# Minibinder design against a Caballeronia beta-hydroxylase domain protein

The surface covered by this 75-residue minibinder is a largely helical patch on an aspartyl/asparaginyl beta-hydroxylase domain-containing protein from Caballeronia. Every structure and outcome below comes from a computed prediction, and none has been confirmed by experiment.

Target sequence: MFMDPSVFTFTHALERNWRMVRDEFLGVAHYARAWHETSIYSGTWRVCGLFDVHEGARIEPAATLCARTVALLESCVPTRLGAGFSALGPHSHIAAHSGYEGLMLRCHLGLSIPVGNCRLRVGDQEQGWEEGRCLVFDDHCVHEAWNETDEVRVVLIVDFARDSHDRAAR

Starting binder: MTMKVLNIVKVGGILAFFLEDGDDYYFLVSDEDVDPTESPFSITLYDNDDDLKSKATFDPETKTLTFDNLEELLR

A model of the two together, with the target as the first chain:
Amino acid sequence: MFMDPSVFTFTHALERNWRMVRDEFLGVAHYARAWHETSIYSGTWRVCGLFDVHEGARIEPAATLCARTVALLESCVPTRLGAGFSALGPHSHIAAHSGYEGLMLRCHLGLSIPVGNCRLRVGDQEQGWEEGRCLVFDDHCVHEAWNETDEVRVVLIVDFARDSHDRAAR
Amino acid sequence: MTMKVLNIVKVGGILAFFLEDGDDYYFLVSDEDVDPTESPFSITLYDNDDDLKSKATFDPETKTLTFDNLEELLR
């Protein structure tokens, strides 16, 4: 399900700094690689990682080239797991899927959002991305994404742990 | 103006501060690799429409930053 981003302090910091994050992405866009699970999407889907989801370690050279974005994430997302940039190409579709069950939530910060039909479905609900705005959702819930425009949609993805406080806030 | 320092992070030759002021949070970076114990130093706020610069003094006893013109930087 989608969650109210404002209950997570770090989303305010990401939103205040979204232009800085976007500008650093532009410097590493050529390091983005096709997502390896080609069976779950059509069109083009490329990703450039900053932090490894399993150990939370910086991924080089992108982390050094995006030093301000990395510093932002390390300073304000204390439960951070993985993070990276996600570029969904024109006329592309990520089929319905779910991540692993756990205490992980996913944040998307809009960096380049085409005008037109770009949307994310989580369970029964759909939302569009907005440049400089965060969406937060439970990655374990079934989710699906579309970019039906002629342009590339780019977001920053931040995975972070759900804690006992977050569970009570449901 | 004075803010509480929640975190200090060093990455790629920059020094960054995550700050708290009441219900608000701010992210600021130094222009150069600086030693925060050698105040004052230059720092840049990255905010929506503006990249604004200030001089800052770090107090290690209180873990606070003090700025000359921070109110003009914030909206």
């Amino acid at each position: 399900m989608f969650m109210d981003p404002s209950v997570f302090t770090f989303t305010h910091a990401l939103e205040r700094n979204w232009r800085m994050v976007r500008d650093e992405f532009l410097g590493v866009a050529h390091y983005a690689r096709a997502w390896h699970e080609t069976s779950i999407y059509s069109g083009t889907w490329r990703v450039c990682g900053l932090f490894d989801v399993h150990e939370g370690a910086r991924i080089e050279p992108a982390a050094t080239l995006c030093a301000r974005t990395v510093a932002l994430l390390e300073s304000c997302v204390p439960t951070r797991l993985g993070a990276g940039f996600s570029a969904l190409g024109p006329h592309s579709h990520i089929a319905a899927h779910s991540g692993y069950e756990g205490l992980m939530l996913r944040c998307h910060l809009g960096l380049s959002i085409p005008v037109g039909n770009c949307r994310l479905r989580v369970g029964d609900q759909e939302q569009g991305w907005e440049e400089g705005r965060c969406l937060v959702f439970d990655d374990h819930c079934v989710h699906e994404a579309w970019n039906e425009t002629d342009e590339v949609r780019v977001v920053l993805i931040v995975d972070f742990a759900r804690d006992s406080h977050d569970r009570a806030a449901r | 103006m004075t803010m509480k320092v929640l975190n200090i992070v060093k990455v790629g030759g920059i020094l960054a501060f995550f700050l708290e002021d009441g219900d608000d949070y701010y992210f600021l970076v130094s222009d150069e690799d600086v030693d925060p114990t050698e105040s004052p130093f230059s720092i840049t706020l990255y905010d929506n429409d503006d990249d604004l610069k200030s001089k800052a003094t770090f107090d290690p006893e209180t873990k606070t930053l003090t700025f000359d013109n921070l109110e003009e930087l914030l909206r």

The patch mixes hydrophobic side chains, such as target M20 and L72, with charged ones, such as target R16, R68 and E74. Mutations always refer to the binder. Each variant is built on the current lead and compared with it, beginning with the starting design, which has no reliable predicted pose.

## 1. K10H/D49A

With K10H/D49A the modelled interaction gets stronger, and this variant becomes the current lead. The binder now settles into a defined pose, with H10 on its first strand grazing target R58 and its loop residue A49 resting against target R16. Losing a lysine may ease repulsion near an arginine, but the two mutations' contributions cannot be separated.

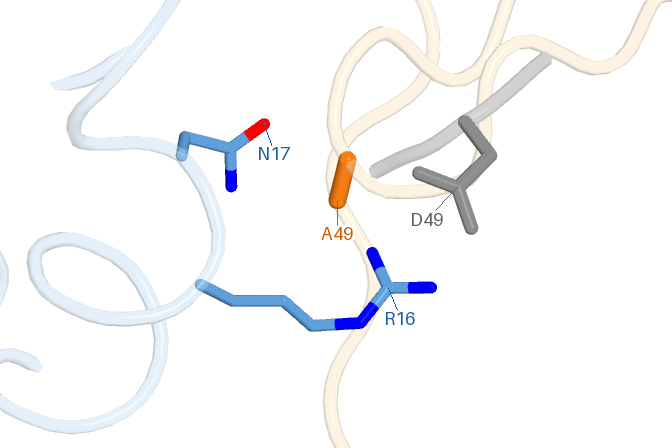
D49A beside target R16 and N17, with the earlier binder laid onto the new pose, the old side chain gray, the new one orange and target residues blue. Only one of the repeated predictions is pictured each time, with dashes for its possible hydrogen bonds; the text goes by what most predictions agree on, which may be fewer bonds.

## 2. I14M/V34S

I14M/V34S weakens the modelled interaction and is dropped. On the binder's second strand, I14 lies against target R68, and methionine also reaches target A67. Loop position 34 has no lasting contact with either side chain. Binder N7 and F18 gain contacts, while binder F27 leaves target M20, a hydrophobic loss that may outweigh the gains.

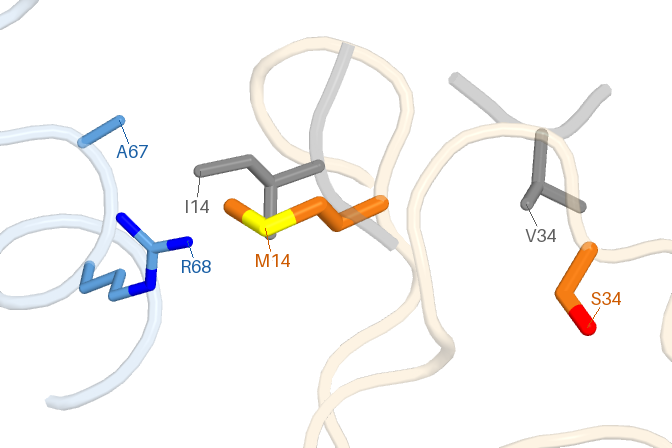
I14M/V34S, shown with target A67 and R68.

## 3. Y46F/N48G

The modelled interaction is much weaker with Y46F/N48G, and no dependable pose remains. In the current lead, loop residue N48 sits against target M20, while Y46 on the fourth strand has no steady partner. Glycine removes that packing and may loosen the loop, though the missing tyrosine hydroxyl could also matter.

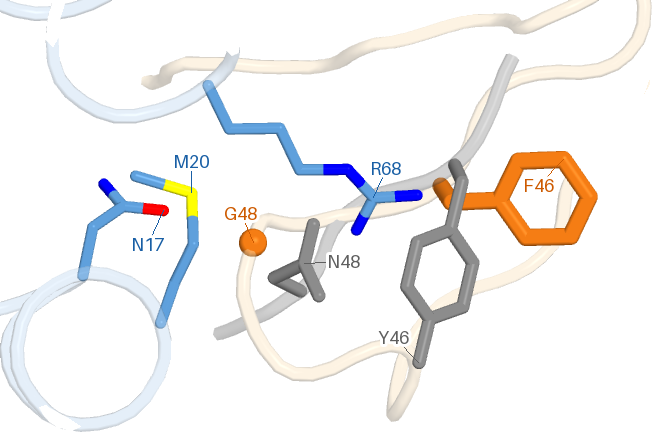
Y46F/N48G, shown with target N17, M20 and R68.

## 4. F18L/Y46F

F18L/Y46F also makes the modelled interaction far weaker, leaving the binder's placement uncertain. Binder F18, on the second strand, normally covers target S75 and C76. Leucine is hydrophobic too, but lacks the broad, flat ring that may suit this spot. Y46F is present again, so the cause could lie with either mutation.

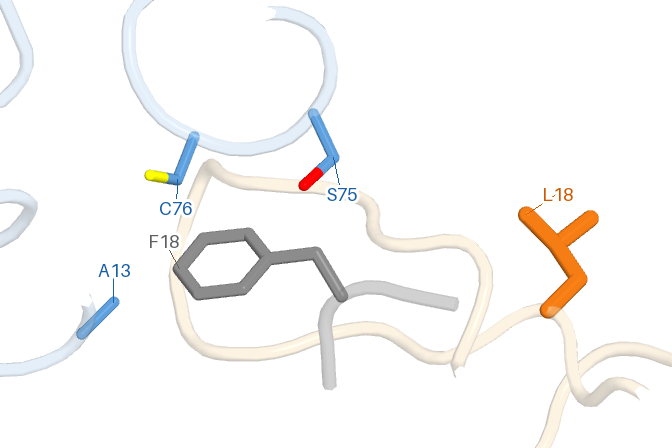
F18L near target A13, S75 and C76, with the variant laid onto the earlier design's pose.

## 5. V11S/I14M

Combining V11S with I14M sharply weakens the modelled interaction, and the pose is no longer reliable. In the current lead, V11 on the first strand nestles among target R58, A67, V70 and A71, while binder I14 meets target R68. Replacing both branched hydrophobic side chains at once may leave this edge of the interface poorly supported.

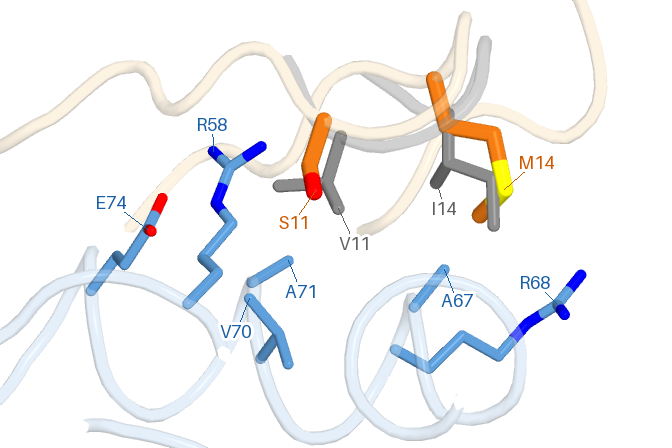
V11S/I14M laid onto the earlier design's pose, with target R58, A67, R68, V70, A71 and E74.

## 6. F18L/V29Y

For F18L/V29Y, the modelled interaction gets much weaker. Binder V29, on the third strand, only brushes target R68, and tyrosine could reach further. The variant also gives up the ring that covers target S75 and C76, however, and without a trustworthy pose the new side chains cannot be assessed.

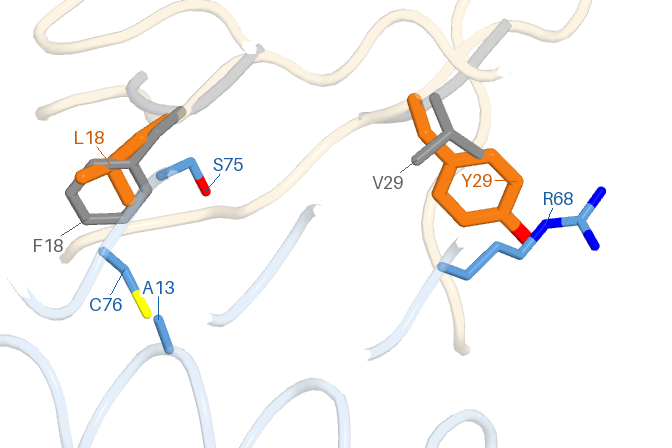
F18L/V29Y, shown with target A13, R68, S75 and C76.

## 7. V29Y/A49D

V29Y/A49D leaves the modelled interaction far weaker and the pose unresolved. It enlarges the side chain near target R68 and restores the starting aspartate where binder A49 touches target R16. An acid beside an arginine might seem favorable, so these contacts do not explain the result.

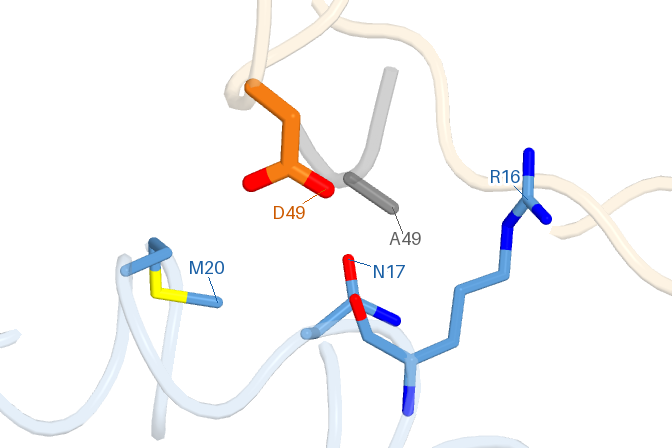
A49D, shown with target R16, N17 and M20.

## 8. V11S/V29Y

The modelled interaction strengthens with V11S/V29Y, which takes over as the current lead. Binder S11 trades valine's packing for hydrogen bonds to target R58 and E74, plausibly because a hydroxyl can both accept and donate. Binder Y29 lies against target R68, which valine scarcely reached. Elsewhere, binder I14, F18 and Y25 gain target A71, T9 and H12, respectively. Both mutations appeared earlier in much weaker variants, so their effects seem to depend on what accompanies them.

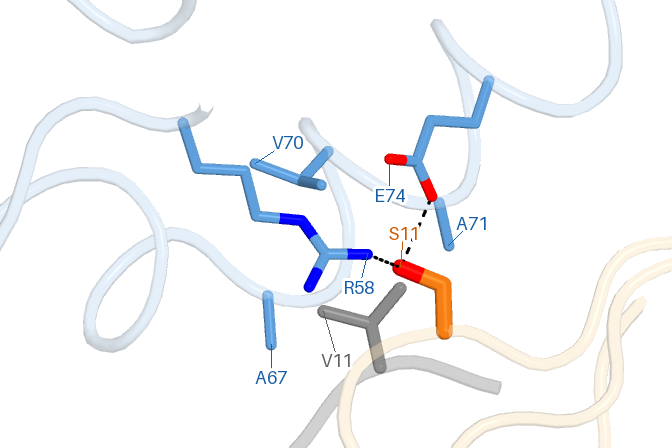
V11S, shown with target R58, A67, V70, A71 and E74.

## 9. F27I/N48L

F27I/N48L greatly weakens the modelled interaction. In the current lead, F27 on the third strand sits among target M20, A71, L72 and C76, and binder N48 also touches M20. The variant adopts a different pose, with I27 on target A29 and L48 on target H30. Isoleucine may be too small to fill the ring's hydrophobic site, although N48L could share responsibility.

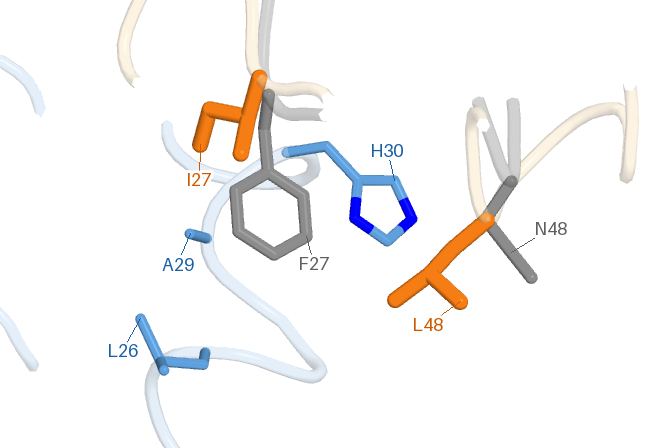
F27I/N48L with target L26, A29 and H30, the earlier binder laid onto the new pose.

## 10. S11V/D51Y

With S11V/D51Y the modelled interaction weakens, so S11 stays. Valine returns to target A67, V70 and A71 but cannot hydrogen-bond to target R58 or E74. On the fifth strand, Y51 reaches target R19, where aspartate had no regular partner. Binder I14, F18 and F27 lose target A71, T9 and C76, respectively, suggesting a poorer fit across the sheet.

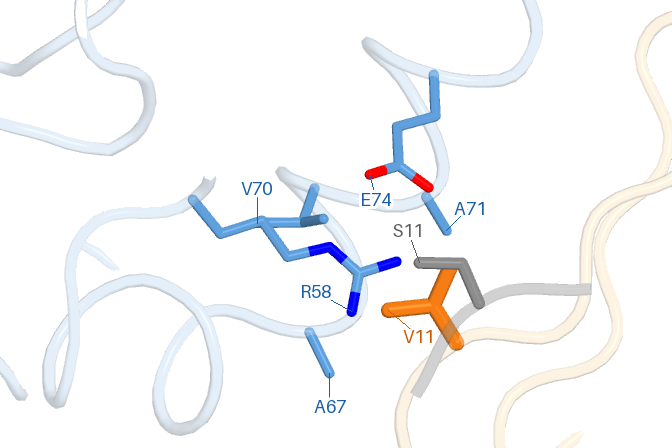
S11V, shown with target R58, A67, V70, A71 and E74.

## 11. N48G/A49I

N48G/A49I gives a stronger modelled interaction and becomes the current lead. The mutated loop itself touches less: G48 gives up target M20 and only skims target R19 and D23, while I49 loses alanine's contact with target R16.

The gains lie elsewhere. Binder Y46 now rests on target R19 and M20 and hydrogen-bonds to target D23, and binder S11 touches target A71. The altered loop may make room for the tyrosine, which would fit the very different result in variant 3, where G48 accompanied F46.

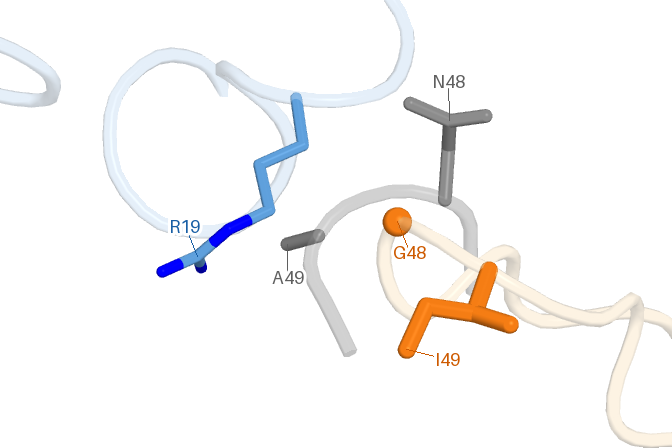
N48G/A49I near target R19, with the earlier binder laid onto the new pose.

## 12. F18L/D21K

The modelled interaction weakens considerably with F18L/D21K. Binder L18 keeps target S75 and C76 but no longer reaches target T9 and A13, and position 21 has no steady contact before or after. The pose shifts, and despite new packing by binder V9 and F27, target R16 loses its salt bridge with binder D24 and its hydrogen bond with the binder Y25 backbone. The ring at position 18 may help hold the sheet in place.

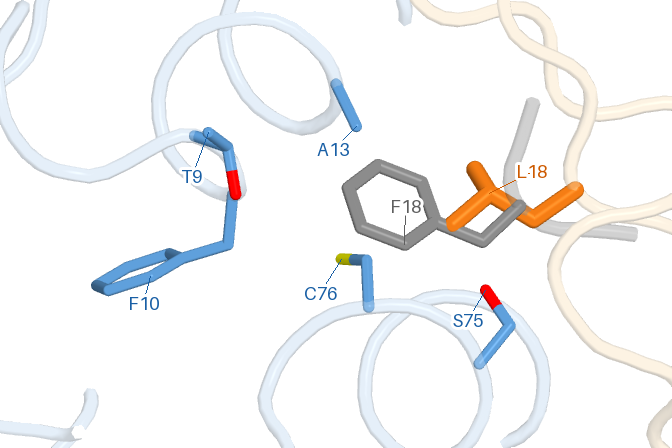
F18L, shown with target T9, F10, A13, S75 and C76.

## 13. E38S/Y46F

E38S/Y46F makes the modelled interaction much weaker. Loop position 38 has no lasting target contact in either form. Binder F46 lacks the hydroxyl that bonds to target D23, and its ring also leaves target R19 and M20. A new backbone hydrogen bond from binder G48 to target N17 does not appear to compensate. Y46F is the likelier cause, though it is not tested alone.

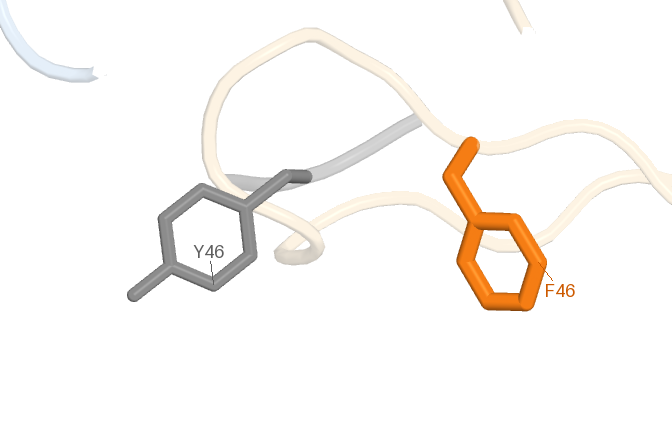
Y46F, with the earlier binder laid onto the new pose and no target residue close enough to draw.

## 14. F18L/Y46F

Repeated on the current lead, F18L/Y46F again yields a far weaker modelled interaction, with no credible pose. The pair removes both the ring spanning target T9, A13, S75 and C76 and the hydroxyl bonded to target D23, probably undermining two anchors together.

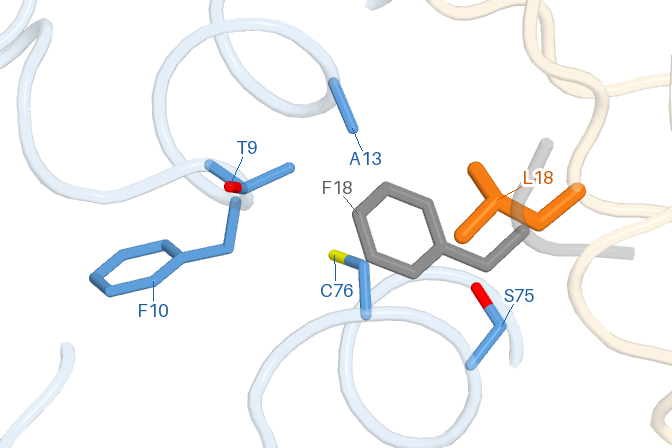
F18L, shown with target T9, F10, A13, S75 and C76.

## 15. I14M/F18L

Under I14M/F18L the modelled interaction gets much weaker, and the binder cannot be placed with confidence. Binder I14 now lies across target A67, R68 and A71. Flexible methionine may hold that spot less firmly than branched isoleucine, while the same strand also loses its ring at position 18.

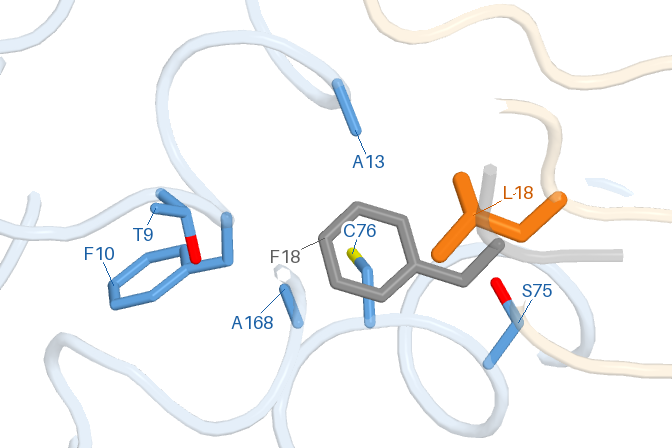
F18L, shown with target T9, F10, A13, S75, C76 and A168.

## 16. F18L/E20I

A large weakening of the modelled interaction follows F18L/E20I. Binder L18 again retains only target S75 and C76, and uncharged I20 cannot keep glutamate's salt bridge with target R170. The pose slips: binder V9 and Y29 find new packing, but binder S11, D24 and Y25 lose target A71, R16 and H12, respectively. The resemblance to variant 12 points toward F18L as a shared cause.

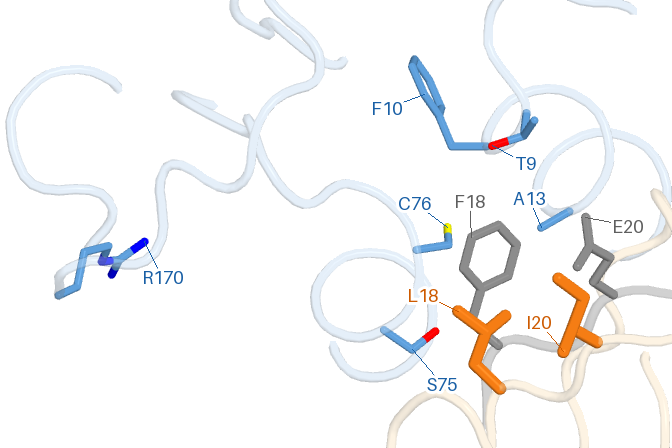
F18L/E20I, shown with target T9, F10, A13, S75, C76 and R170.

## 17. F27K/Y29W

F27K/Y29W produces a far weaker modelled interaction and no reliable pose. In the current lead, binder F27 is surrounded by target N17, M20, A71, L72 and C76, a mostly nonpolar site where a lysine's charge is probably costly. Tryptophan at position 29 also removes the hydroxyl available for hydrogen bonding to target R68.

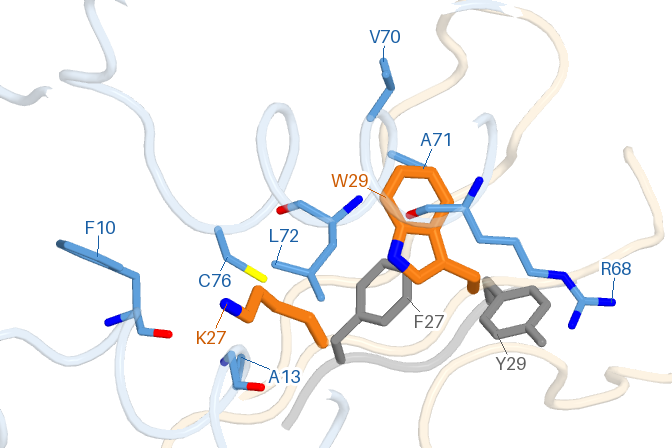
F27K/Y29W laid onto the earlier design's pose, with target F10, A13, L14, R68, V70, A71, L72 and C76.

## The best design

Variant 11 is the best overall, differing from the start by K10H/V11S/V29Y/N48G/D49I. Its modelled interaction is far stronger than the starting design's, and its interface is predicted with confidence.

Final binder: MTMKVLNIVHSGGILAFFLEDGDDYYFLYSDEDVDPTESPFSITLYDGIDDLKSKATFDPETKTLTFDNLEELLR

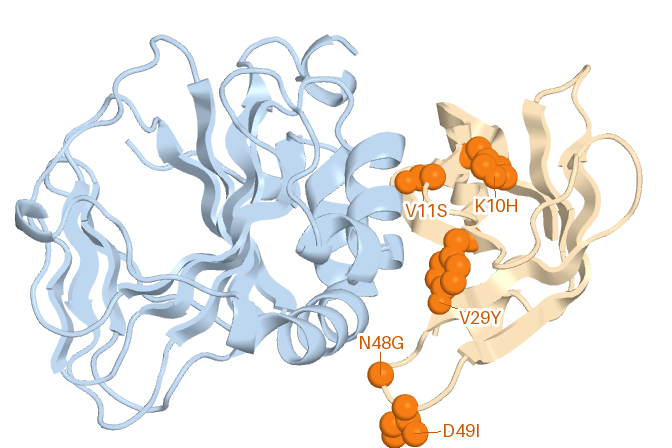
The final complex, with the target pale blue, the binder pale orange and side chains that differ from the start as orange spheres.

## What the target wants from a binder

The predictions favor a sheet that lays aromatic side chains against the target's helices. Binder F27 fills the hydrophobic center around target M20, A71, L72 and C76, binder F18 spans target T9, A13, S75 and C76, and branched I14 covers target A67, R68 and A71.

Around this core, the favored side chains carry hydroxyls: binder S11 for target R58 and E74, Y29 for target R68, and Y46 for target D23, with G48 in the adjoining loop. Acids meet the target's arginines, pairing binder E20 with R170, D24 with R16, and both D31 and D51 with R68.

The predictions disfavor replacing the ring at binder position 18 with leucine or at 27 with isoleucine or lysine, removing the Y46 hydroxyl, and putting methionine at 14. Every variant with one of these changes has a weaker modelled interaction. Because mutations always come in pairs, the evidence is firmest for F18L and Y46F, which recur with several different partners.